The target is a GINS subunit domain-containing protein from Candidatus Hadarchaeia.

Target sequence: MKTKVHILKEVPEIKLVRRQLGSFARGDEVELWTWDAIVLERHGVAESVQKLEPAELRKLILAEERNLSIEPLPDDFYRLAAQRISILREAGKSKRADELREQILALVEIRLPKLLRLALSPGEALDLPVEEHFLINRLADTLDGWIERLSALLERSGEEVEKHEPGKSVQRIAGDETNIQKSGIPSP

Starting minibinder: MKINVEDFKGKVIPFEDDGMALKVVDIDPARKGVFVVFKHKGRPISWSFMTYEEFEEFLKEVEIQ

Every structure and binding outcome described here is a computational prediction, not a measurement.

The binder's terminal Gln65 makes no steady contact with the target. Is the Q65I candidate predicted to hold on as well as the starting design? Yes, about as well, and the start remains the running best. Ile65 finds no partner either, which probably explains the indifference.

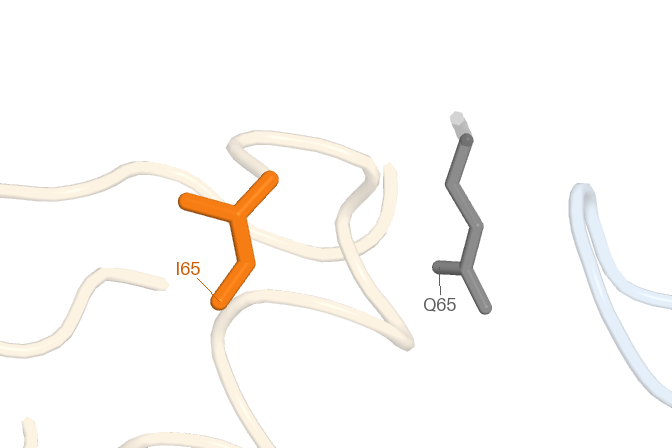
Q65I, with the old side chain in gray and the new in orange; target residues, blue in close-ups, are too distant to appear here. Here and below, any dashes link polar atoms that lie close in one sampled model; only those that persist from model to model count as bonds in the text.

Binder Asp28 hydrogen-bonds to target Asn137, while binder Ile64 has no lasting contact. Is D28N/I64P a stronger or weaker binder than the running best? Weaker, by prediction. Asn28 only grazes target Asn137, and Pro64 stays uninvolved. The lost hydrogen bond may be responsible, though proline's backbone constraint could also contribute.

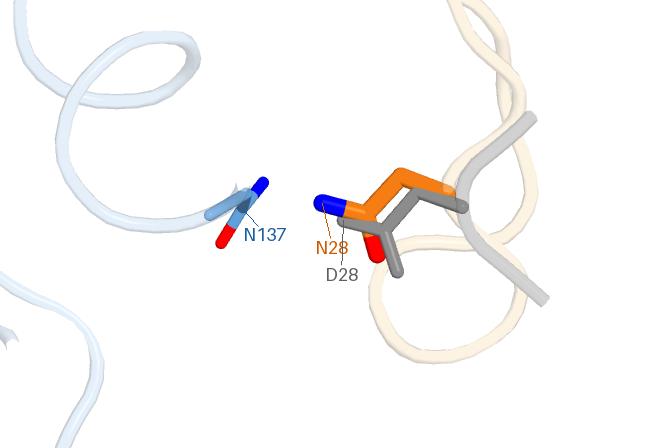
D28N beside target Asn137.

On the binder's helix, Glu61 forms a salt bridge with target Arg19 and a hydrogen bond with target Trp35, resting against both. Can E61D be regarded as beneficial for engaging the target? Yes, it is predicted to be beneficial and is carried forward. Asp61 keeps both bonds and adds a salt bridge to target Arg18. The shorter side chain seems to position its charge to serve both loop arginines.

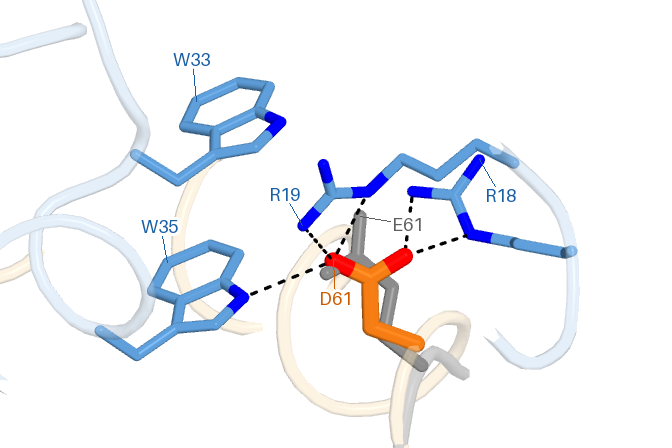
E61D with target Arg18, Arg19, Trp33 and Trp35.

Binder Glu54 touches target Met1 and hydrogen-bonds to its backbone, while Asp61 engages target Arg18, Arg19 and Trp35. Does E54F/D61E help or harm binding? It harms predicted binding greatly, leaving no reliable bound arrangement. Since D61E merely restores the starting residue, suspicion falls on Phe54, whose ring cannot replace the hydrogen bond.

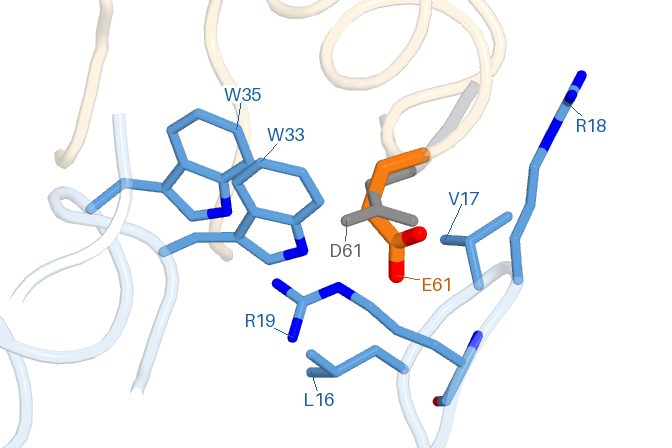
D61E with target Leu16, Val17, Arg18, Arg19, Trp33 and Trp35.

Phe38, on the binder's third strand, lies against target Thr34, Trp35 and Ile38. How does F38H alter recognition of the target? Modelled recognition worsens sharply, and the binder can no longer be placed with confidence. Histidine is smaller and more polar, so it probably suits this largely hydrophobic helical patch poorly.

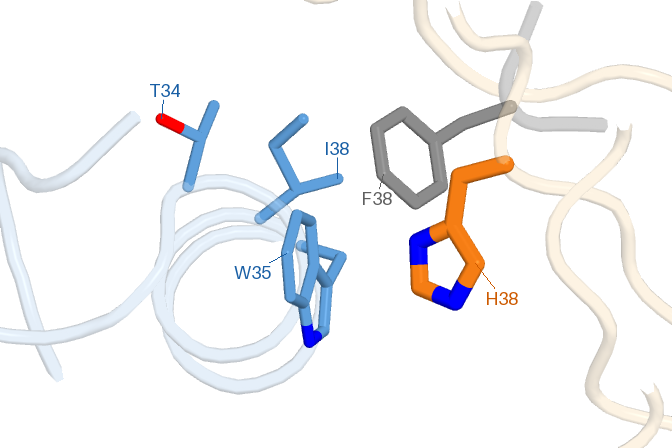
F38H with target Thr34, Trp35 and Ile38.

In a binder loop, Glu16 touches target Val39, and both Glu16 and Asp18 form salt bridges with target Arg42. Does E16D/D18E still hold on as well as before? Yes, about as well in the prediction, so the running best stands. Asp16 only brushes target Val39, while Glu18 hydrogen-bonds to target His43. The salt bridges appear dispensable, or else the new bond compensates.

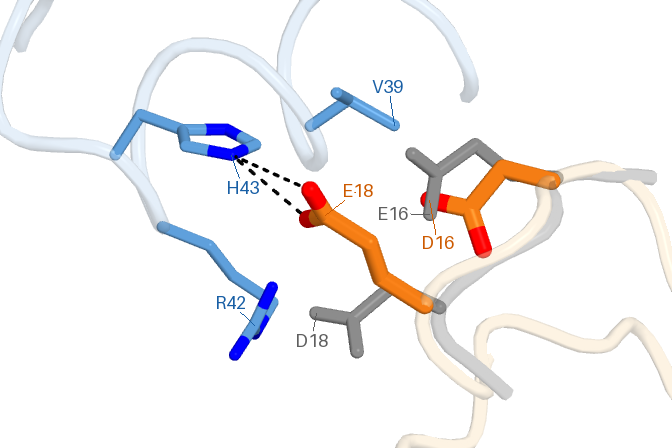
E16D/D18E with target Val39, Arg42 and His43.

Binder Arg31, in another loop, just reaches target His133. Is R31L stronger or weaker than the running best? It is predicted to be much weaker. Leu31 settles against target His133 and Phe134, but other contacts rearrange. Although some form, binder Val25 loses target Phe134, binder Phe35 loses target His133, and binder Asp18 loses its salt bridge. The local gain may come at the expense of the wider fit.

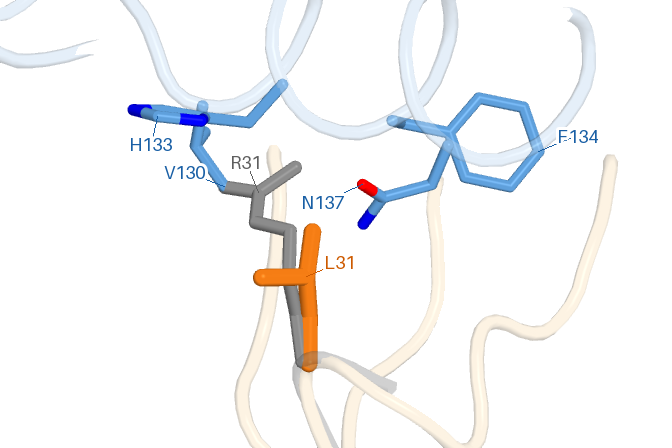
R31L with target Val130, His133, Phe134 and Asn137.

Phe58, on the binder's helix, rests on target Trp35. Can F58K be regarded as beneficial? No, it is computed to be highly detrimental. Lys58 still reaches Trp35 but brings a positive charge near target Arg19, and binder Glu57 and Met20 lose their packing against target Trp35 and Arg42, respectively. Repulsion and the missing aromatic ring are both plausible causes.

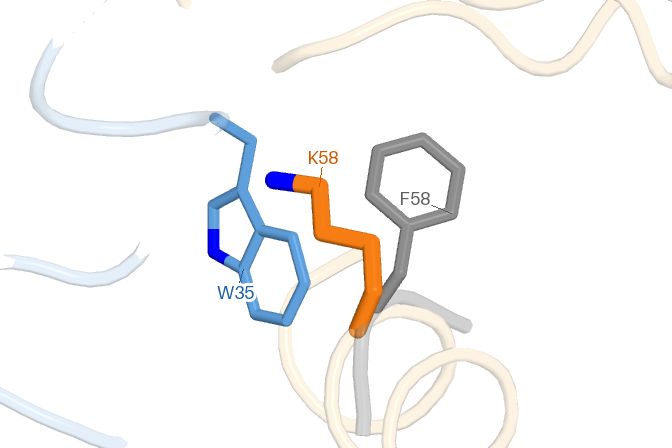
F58K beside target Trp35.

Trp47, on the binder's fourth strand, contacts target Glu131 and Phe134. Does W47M help or harm? It helps predicted binding and joins E61D in the running best. Met47 keeps both contacts and adds target Val130, although binder Asp18 loses its bridge to target Arg42. A flexible hydrophobic chain may follow this helix surface better than a rigid ring system.

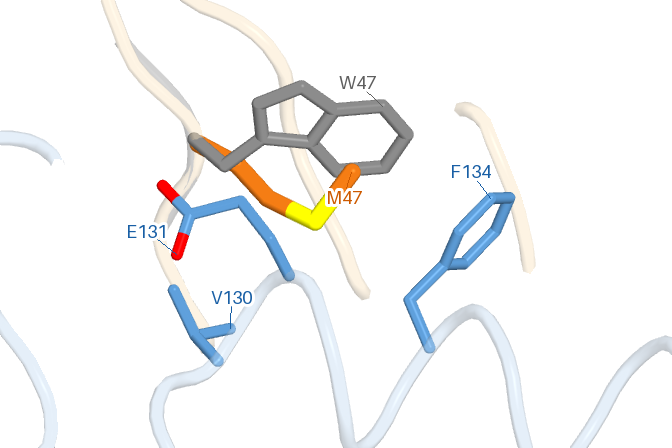
W47M with target Val130, Glu131 and Phe134.

Binder Asp28 bonds to target Asn137, and binder Phe58 leans on target Trp35. How does D28Y/F58I alter recognition? Predicted recognition becomes far worse. Tyr28 meets target Phe134 in place of the hydrogen bond, and Ile58 touches target Trp33 and Trp35. The binder shifts, its Phe15 leaving target Trp35 and its Met20 leaving target Arg42. Either change, or both, could drive the displacement.

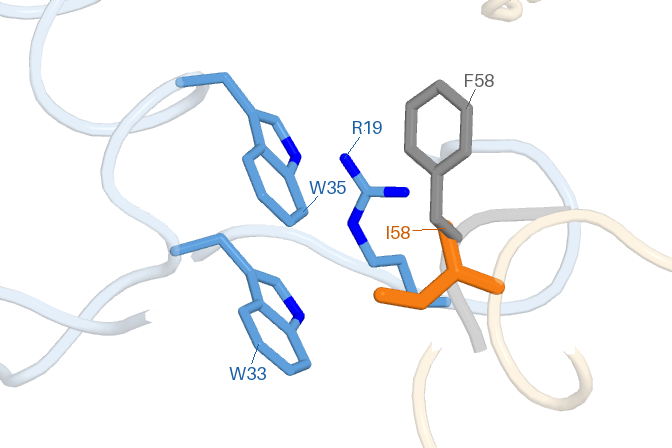
F58I with target Arg19, Trp33 and Trp35.

Phe35, on the binder's third strand, sits against target Val130, His133 and Phe134. Does F35Y hold on as well as before? Yes, the modelled hold is about the same, and the change is not kept. Tyr35 preserves those contacts and hydrogen-bonds to target Asn137. The bond may only repay the cost of taking the hydroxyl out of water.

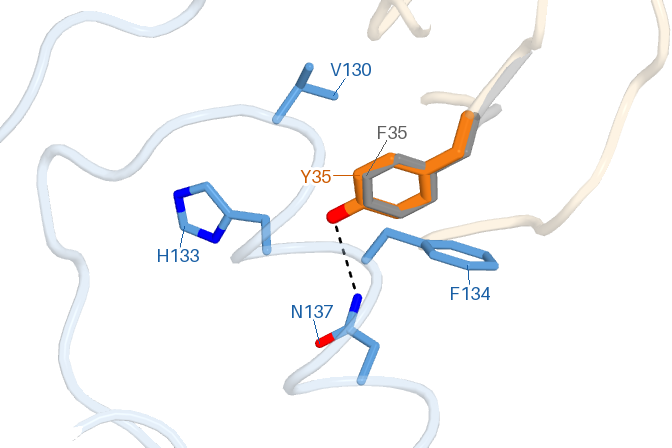
F35Y with target Val130, His133, Phe134 and Asn137.

Met20, on the binder's second strand, lies against target Arg42. Is M20F stronger or weaker than the running best? Neither: it is predicted to be about on par, so Met20 stays. Phe20 spreads across target Ile38, Val39, Arg42 and His43. The contacts do not explain why this broader coverage brings no gain.

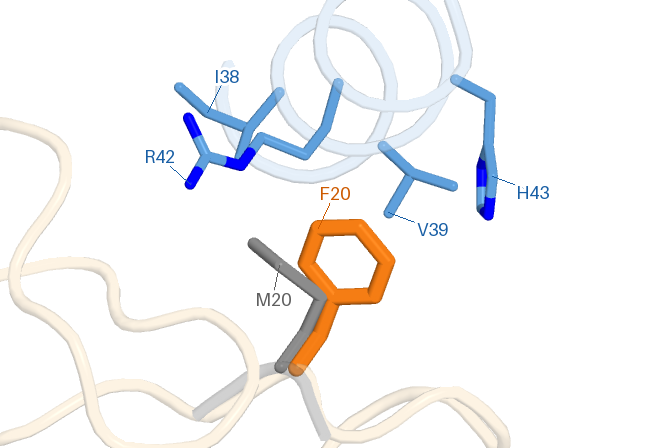
M20F with target Ile38, Val39, Arg42 and His43.

Ser46, on the binder's fourth strand, touches target Arg79, while binder Gln65 has no steady partner. Can S46Q/Q65I be regarded as beneficial? Yes, a benefit is predicted, and both changes are carried forward. Gln46 retains Arg79 and also reaches target Ile38, whereas Ile65 remains free. Because Q65I alone made little difference earlier, glutamine's longer reach is the likelier cause.

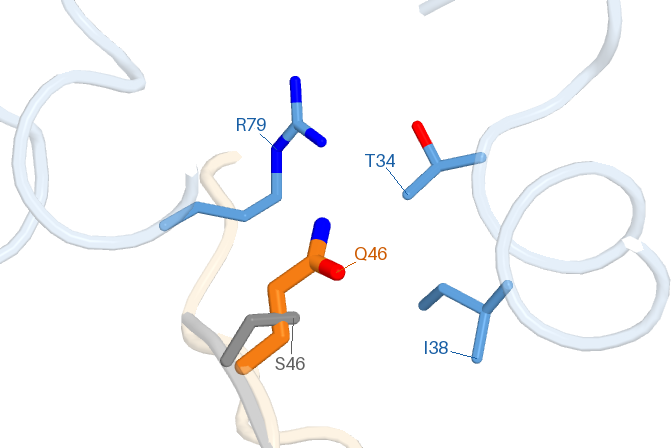
S46Q with target Thr34, Ile38 and Arg79.

Asp28, on the binder's second strand, still hydrogen-bonds to target Asn137. Does D28E help or harm? It severely harms predicted binding, and no dependable complex emerges. The charge is unchanged, which suggests that the site cannot accommodate the extra length. Together with the asparagine and tyrosine candidates, this points to a need for both aspartate's size and its charge.

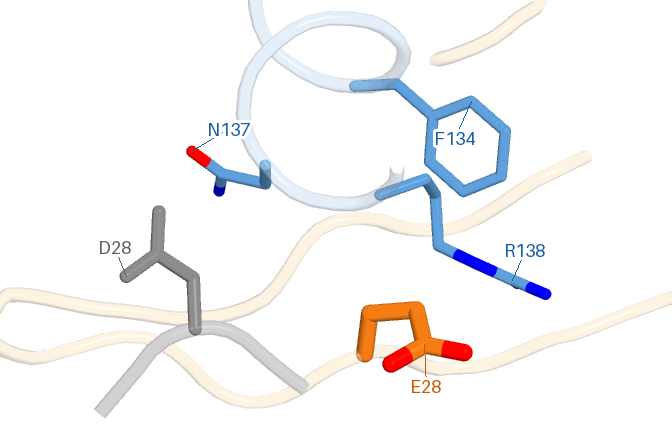
D28E, overlaid on the earlier design's pose, with target Phe134, Asn137 and Arg138.

Glu63, in the binder's tail, touches target Val17. How does E63G alter recognition? Computed recognition is essentially unchanged, and Glu63 stays. Gly63 gives up the contact, which presumably contributes little.

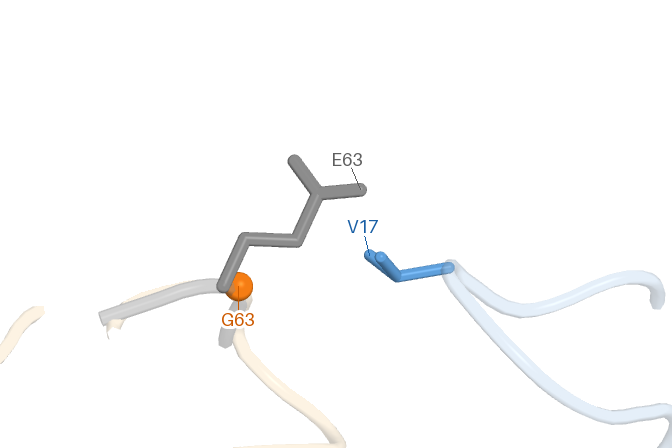
E63G beside target Val17.

Binder Phe35 continues to contact target Val130, His133 and Phe134. With Gln46 and Ile65 now in the binder, does F35Y hold on as well as the running best? Yes, about as well by prediction, and it is again left out. Tyr35 keeps the packing and bonds to target Asn137, suggesting that the ring matters more than the hydroxyl.

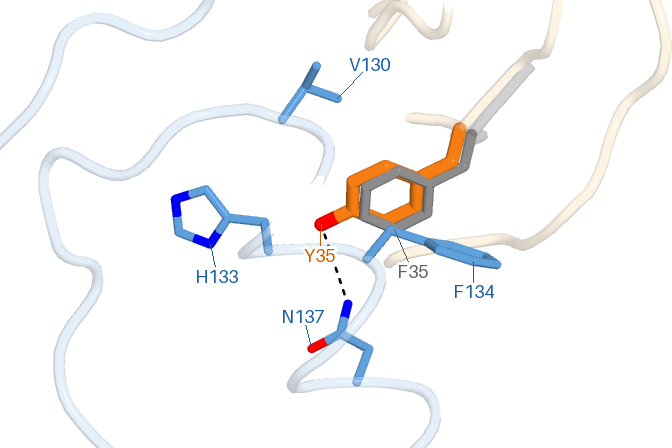
F35Y among target Val130, His133, Phe134 and Asn137.

The best design overall carries S46Q/W47M/E61D/Q65I. It is predicted to bind far better than the start, with a confidently modelled interface.

Final sequence: MKINVEDFKGKVIPFEDDGMALKVVDIDPARKGVFVVFKHKGRPIQMSFMTYEEFEEFLKDVEII

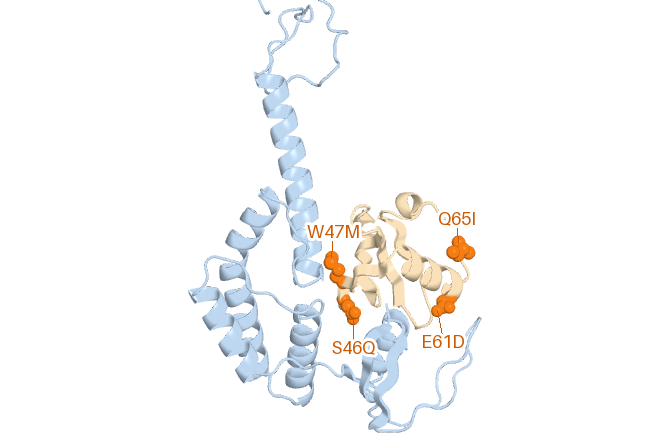
The final complex, with the target in pale blue, the binder in pale orange and the side chains that differ from the start as orange spheres.

The predictions favor a binder that covers two helical patches with hydrophobic side chains and borders them with closely fitted polar ones. Around target Trp35 and Ile38, they favor aromatic rings at binder positions 38 and 58, accompanied by Phe15 and Met50, and probably a glutamine at 46 that spans target Ile38 and Arg79. Around target Val130 and Phe134, they favor flexible methionine at binder position 47 and accept phenylalanine or tyrosine at 35.

Among the polar contacts, they favor short acids: binder Asp61 for target Arg18 and Arg19, and binder Asp28 for target Asn137. Binder Glu54, which bonds to the backbone of target Met1, also appears worth keeping.

They disfavor histidine at binder position 38, lysine at 58, a longer acid at 28 and leucine at 31. Binder positions 16, 18, 20, 63 and 65 tolerate the changes tried, and an added contact does not by itself ensure better predicted binding.